# Substitutions in a minibinder against a putative Se/S carrier protein

## The starting design

The target was a putative Se/S carrier protein-like domain-containing protein from the Terrabacteria group, possibly just one domain of it, and the binder was a helical protein of 94 residues.

Target sequence: MLRKKKPAFIIAFDATTQAMATDKLCAKNGLPGRLIPVPREITAGCGFAWKSAPEDKTILIEALTKEGIEWASTHILEI

Starting binder sequence: SEKELKEKRKLLRKIKKRVKKAEKKYGKKLKAGKRSSKELEFAIGVLKMEGKMIDYAIEYPEVYSKKQIKKLEKKSKAIIKLVKELAKEAAKNQ

Predicted starting complex, target first:
């Protein structure tokens, strides 16, 4: 039986270095989410994305901005 | 559904392909010569990220056969071994 999909906040990246920096930042600062393969709905440059809950958008985007980490796009997707 | 299973199988193939590429790229370069500490740290980071992709795929065991899961676990072990080798090389150069 397959897992039921839920809305998720997705950050897609242009480069592997962006995804790596995000993963490291989130682990260091206890920020929510996890690294996933980029969903097929997203045509992004690198193969990695950050997945979290929709309510996590503000804390994540503020943290990435403060750290100087750029990203390609953000999405709300059911995955 | 049959569509969801098909999508997850495509995702598994994509993950396996990325892992194989990373093993080839970084395993070969480790053997071929010296790398800066920054290059080694980057390679370790990429391999750890690929390991997380395998962990994500294993969370859906009902979609994948026992044979597919065994192959993913073997790749995870290979990544762990390569990360240890790169970390050891990084310690020598720092």
């Amino acid at each position: 039986m397959l897992r039921k999909k839920k809305p998720a906040f997705i950050i897609a990246f242009d480069a592997t270095t962006q995804a790596m920096a995000t993963d490291k930042l989130c682990a260091k600062n206890g920020l929510p989410g996890r690294l996933i393969p980029v969903p097929r709905e997203i045509t992004a440059g690198c193969g990695f994305a950050w997945k979290s809950a929709p309510e996590d958008k503000t804390i994540l985007i503020e943290a990435l901005t403060k750290e100087g980490i750029e990203w390609a796009s953000t999405h709300i997707l059911e995955i | 559904s049959e569509k969801e299973l098909k999508e997850k199988r495509k995702l598994l193939r994509k993950i396996k392909k990325r892992v194989k590429k990373a093993e080839k790229k970084y395993g070969k370069k480790l053997k071929a010569g010296k790398r800066s500490s920054k290059e080694l740290e980057f390679a370790i980071g990429v391999l750890k990220m690929e390991g997380k992709m395998i962990d994500y795929a294993i969370e859906y065991p009902e979609v994948y056969s026992k044979k597919q899961i065994k192959k993913l676990e073997k790749k995870s072990k290979a990544i762990i071994k390569l990360v240890k080798e790169l970390a050891k090389e990084a310690a020598k150069n720092q």

All structures here were predicted, and every change in binding was estimated by a computational model, not measured.

The binder lay with its second helix across the target's strands and a neighboring helix. From that second helix, F42, M49, E50, M53 and Y56 covered a largely nonpolar target surface that included A19, M20, L35, I36, P37 and F48, while K52 and E59 formed salt bridges with target D23 and R34, respectively. The binder's first helix met target L2, P37 and R40, and its loop residues Y60 and E62 reached the target's N-terminus.

## Step 1: Y56L

Y56L, in the binder's second helix, ranked far lower than the starting design. The tyrosine had rested against target R34, I36 and P37, but with leucine the model could not place the binder reliably. Leucine is hydrophobic too, so the missing property was probably the reach or broad face of the ring.

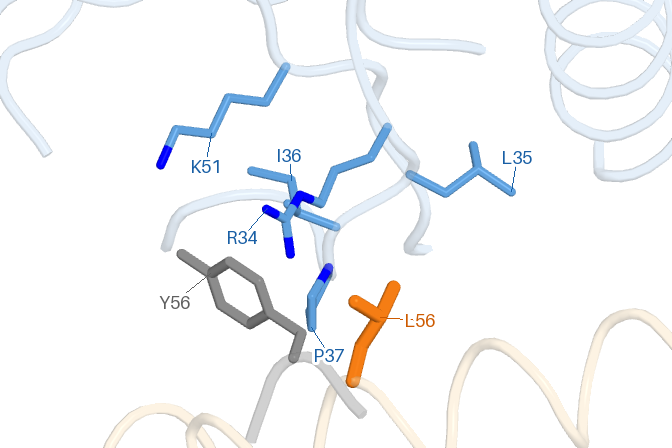
Y56L near target R34, I36 and P37, with the old side chain in gray, the new one in orange and target residues in blue. Here and below, any dashes link polar atoms that lie close in one sampled model; only those that persist from model to model count as bonds in the text.

## Step 2: M49Q

With M49Q, also in the second helix, the design was far less likely to bind, by the model. Methionine had nestled among target A19, M20, L35 and F48, whereas the glutamine variant had no dependable predicted position. The two side chains are similar in size, which suggests that a polar amide was poorly suited to these nonpolar surroundings.

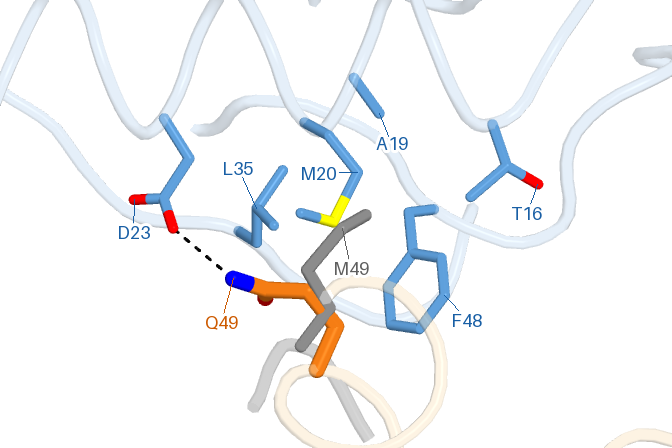
M49Q among target A19, M20, L35 and F48.

## Step 3: E59H

E59H left the ranking essentially unchanged, and the starting design remained the running best. Histidine, at the end of the second helix, gave up the salt bridge to target R34 and found no lasting partner. Elsewhere, binder K52 gained a backbone hydrogen bond to that arginine and binder I15 left target P37. The salt bridge appeared dispensable, as solvent-exposed ion pairs often are.

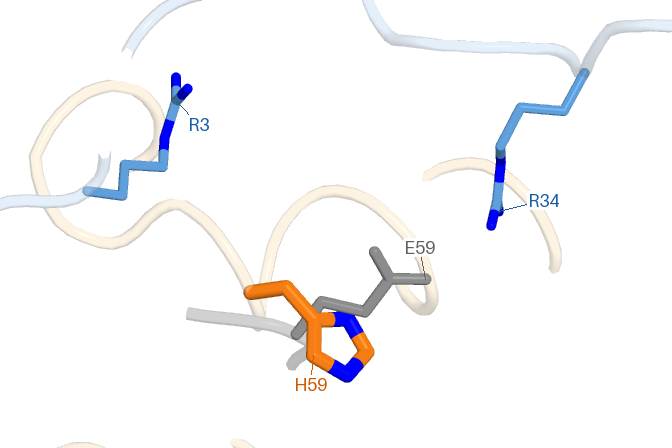
E59H beside target R3 and R34.

## Step 4: E7K

Reversing a charge in the first helix with E7K made little difference to the modelled interaction, and the substitution was not kept. Glutamate had paired with target R40. Lysine paired with target E41 instead, while lying near the positive K5 and R40 of the target, so attraction and repulsion may have roughly balanced.

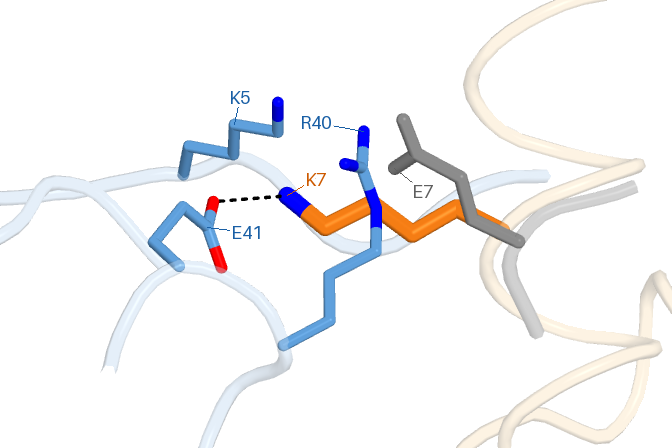
E7K with target K5, R40 and E41.

## Step 5: E62D

The loop substitution E62D was computed to be favorable and became part of the running best. Glutamate had leaned on target M1, while aspartate, with the same charge and one less methylene, only grazed target L2. These contacts did not explain the gain.

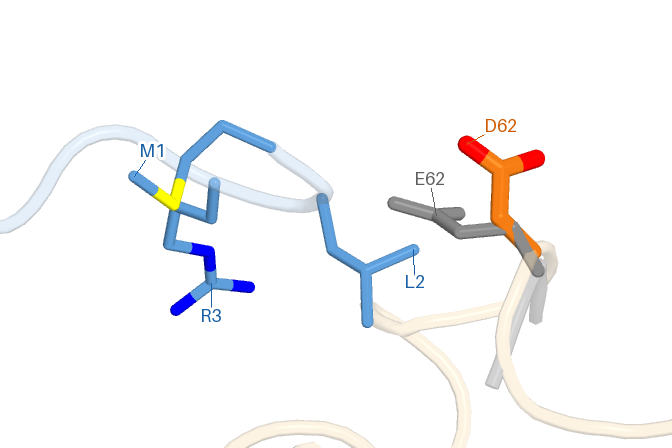
E62D next to target M1, L2 and R3.

## Step 6: E59D

E59D ranked level with the running best and was set aside. In the design carrying D62, binder E59 bridged both R3 and R34 of the target, and the shorter aspartate retained only R34. As with histidine, losing an ion pair here had little apparent cost.

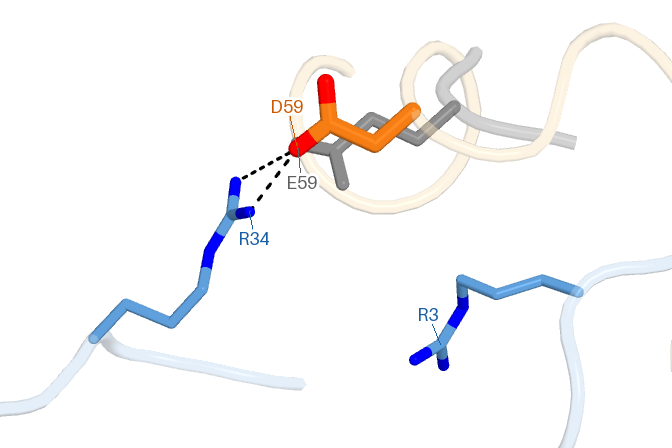
E59D shown with target R3 and R34.

## Step 7: E4Q

The model was indifferent to E4Q, near the start of the first helix, so E4 stayed. Glutamate had only brushed target K5, while the neutral glutamine settled against target L2, and binder F42 picked up target T16. Neither the charge nor these added contacts seemed to matter much.

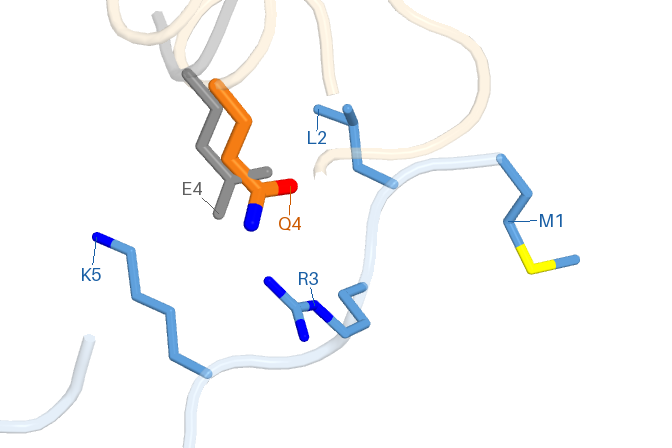
E4Q near the target's N-terminal M1, L2, R3 and K5.

## Step 8: M53W

M53W, in the second helix, was inferior by the score and was dropped. Methionine had touched target L35, I36, P37 and F48, but tryptophan kept only P37 and F48. The binder moved, bringing its Y56 against target K51 and taking its L5 and L11 away from target L2 and P37. The rigid indole probably could not follow a surface to which flexible methionine had adapted.

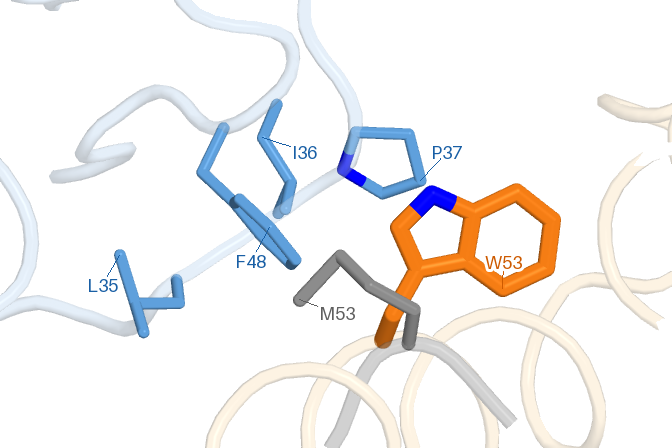
M53W against target L35, I36, P37 and F48.

## Step 9: K10Y

K10Y neither raised nor lowered the ranking appreciably and was not adopted. The lysine, in the first helix, had sat close to the like charge of target R40, and tyrosine replaced that encounter with a packing contact, while binder L5 lost target L2. The repulsion had perhaps been weak, being screened by water.

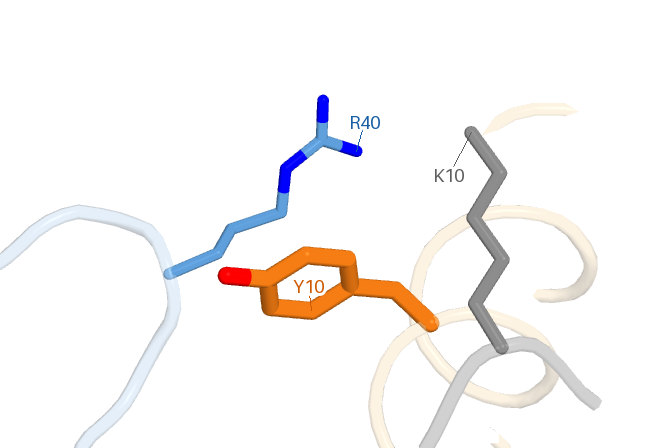
K10Y alongside target R40.

## Step 10: K75R

With K75R, in the third helix, the modelled interaction became much stronger, and the substitution joined E62D in the running best. Lysine had had no persistent partner on the target, but arginine donated a hydrogen bond to the backbone of target C46. Its guanidinium group reaches farther and offers more donors than the amine of lysine.

The binder also settled differently. Its V46 met target T16 and its K52 made a backbone hydrogen bond to target R34, while its L5 and L11 released target L2 and P37. Binder K8 replaced K10 as the positive neighbor of target R40. The gain may have reflected this whole rearrangement more than any single bond.

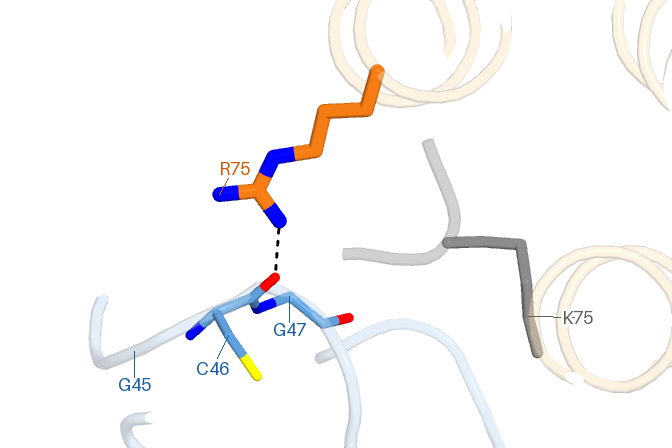
K75R near target G45, C46 and G47, with the old binder superimposed on the new pose.

## Step 11: Y56F

Y56F scored about as well as the running best, which kept its tyrosine. Both rings lay against target R34, I36 and K51, although with phenylalanine the backbone hydrogen bond from binder K52 to target R34 disappeared. Together with the leucine result, obtained on the starting design, this suggested that position 56 needed an aromatic ring but not a hydroxyl.

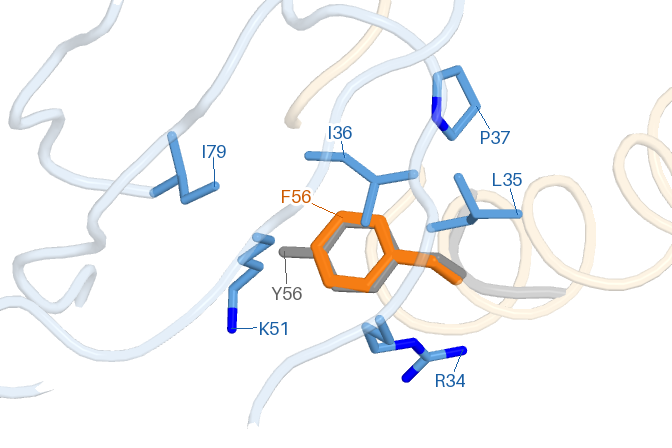
Y56F with target R34, I36, K51 and their neighbors.

## Step 12: Y64S

The loop substitution Y64S was computed to be strongly unfavorable and was rejected. In the running best, the tyrosine lay against target P37 and P39, hydrogen-bonded to the backbone of P37, and made a further backbone hydrogen bond with target R40. Serine maintained none of these. The binder repositioned, and its V46 and K52 lost their contacts with target T16 and R34. Aromatic rings stack well on proline, and serine presumably lacked both the surface and the length to substitute.

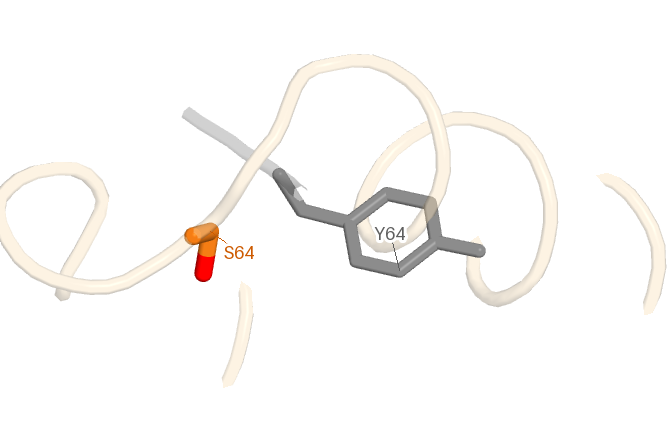
Y64S, with the old binder superimposed on the new pose and no target residue close enough to be drawn.

## Step 13: E2K

E2K had no clear effect on predicted binding and was not carried forward. At this tip of the first helix, glutamate and lysine alike only skimmed target M1, so the sign of the charge probably had little to act on.

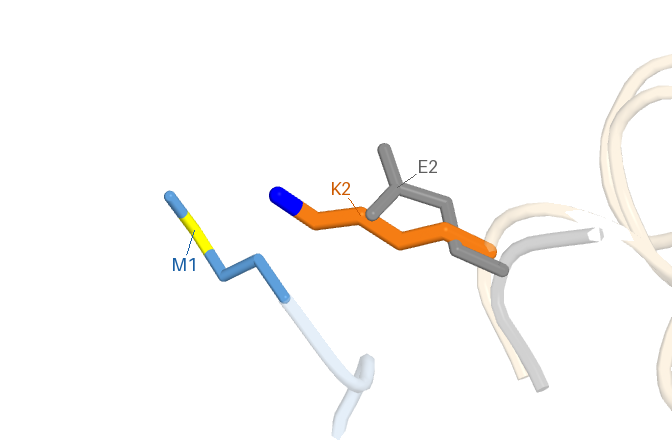
E2K near target M1.

## Step 14: E2Y

E2Y ranked on a par with the running best, and E2 was retained. Tyrosine made fuller contact with target M1 than glutamate had, but a chain terminus is often too mobile to provide a firm hold. The hydrogen bond from binder R75 to target C46 was also absent, hinting that this bond alone did not account for the advantage of arginine.

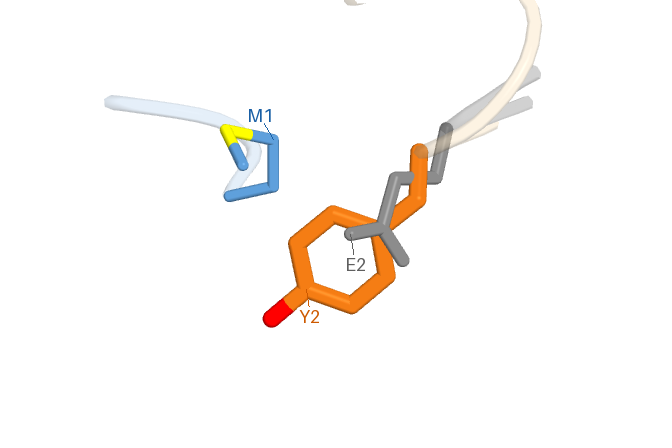
E2Y beside target M1.

## Step 15: D62A

By the model, D62A was about as likely to bind as the running best, so aspartate stayed. In this pose, binder D62 formed a salt bridge with target R3 and a backbone hydrogen bond with target R40. Alanine lost the former and kept the latter, while binder Y64 lost touch with target P39. Although aspartate had earlier outranked glutamate, its carboxylate now seemed optional, and the main chain may have mattered more.

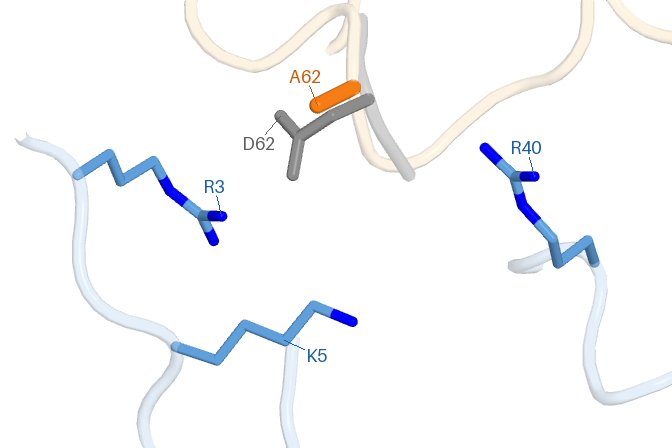
D62A with target R3, K5 and R40.

## Step 16: Y60Q

The modelled interaction weakened sharply with Y60Q, in the same loop, and the substitution was discarded. Tyrosine had lain against target R3, which glutamine scarcely reached. The binder slid, returning its L11 and Y56 to target P37 and breaking its V46 and K52 contacts with target T16 and R34. A ring can stack on arginine, but so large a loss suggested that Y60 might also have supported the shape of its loop.

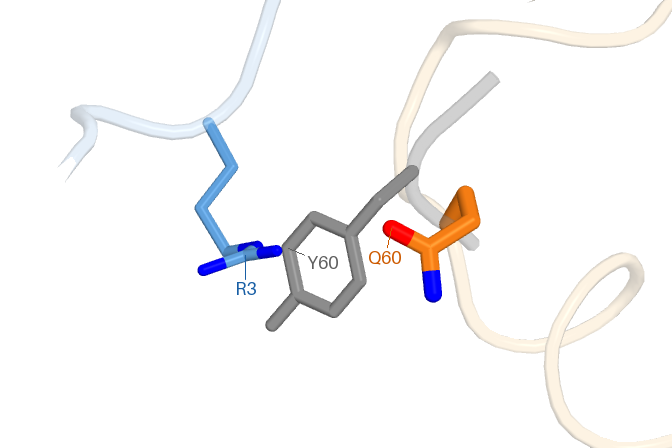
Y60Q next to target R3.

## Step 17: Y64H

Y64H was far inferior by the score, and tyrosine was kept. Histidine, like serine, preserved none of the contacts with target P37, P39 and R40. The binder was displaced, and new contacts from its first helix to target K5, P37 and V38 did not compensate. A smaller, more polar ring was apparently not enough, though the size of tyrosine and the reach of its hydroxyl were never tested separately.

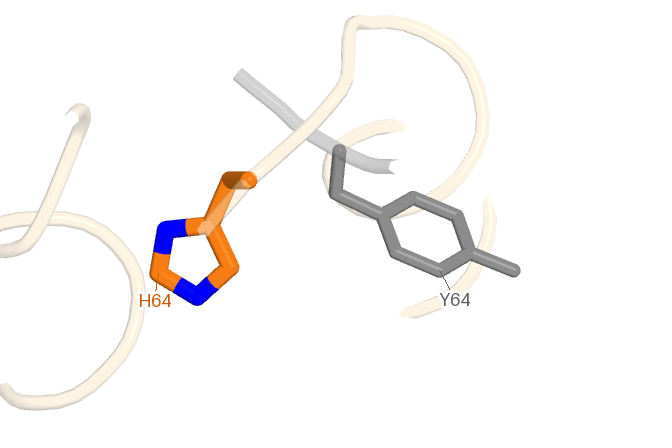
Y64H, with the old binder overlaid on the new pose and no target residue near enough to be shown.

## The final design

The best design overall carried E62D and K75R. It ranked far higher than the starting design, and its interface was predicted with confidence.

Final binder sequence: SEKELKEKRKLLRKIKKRVKKAEKKYGKKLKAGKRSSKELEFAIGVLKMEGKMIDYAIEYPDVYSKKQIKKLEKRSKAIIKLVKELAKEAAKNQ

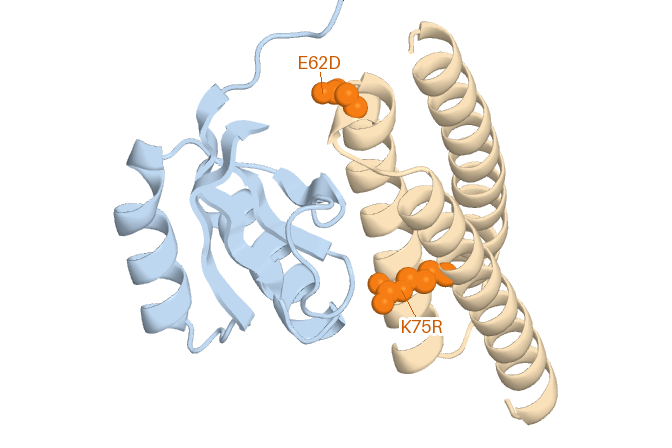
The final complex, with the target in pale blue, the binder in pale orange and the side chains changed by E62D and K75R as orange spheres.

## What this target wants from a binder

The predictions favored flexible, nonpolar side chains over the target patch formed by M20, L35, I36, P37 and F48. Methionine served at binder positions 49 and 53, whereas a polar amide at 49 or a bulky tryptophan at 53 was disfavored. Position 56 wanted an aromatic ring against target R34 and I36, either tyrosine or phenylalanine but not leucine.

In the binder's loop, the model favored tyrosine at 60, against target R3, and at 64, against target P37 and P39. Smaller polar replacements at these positions were among the changes most to be avoided. Backbone hydrogen bonds from binder residues 62 to 64 held target R40, with aspartate or alanine acceptable at 62. At position 75, facing the target loop around C46, arginine was strongly preferred to lysine.

Binder F42, V46, E50, K52, V63 and Q68 also lined the final interface, but their preferences went untested. Changes at binder positions 2, 4, 7, 10 and 59 hardly moved the predictions, which rewarded a close nonpolar and aromatic fit more than the tuning of peripheral charges.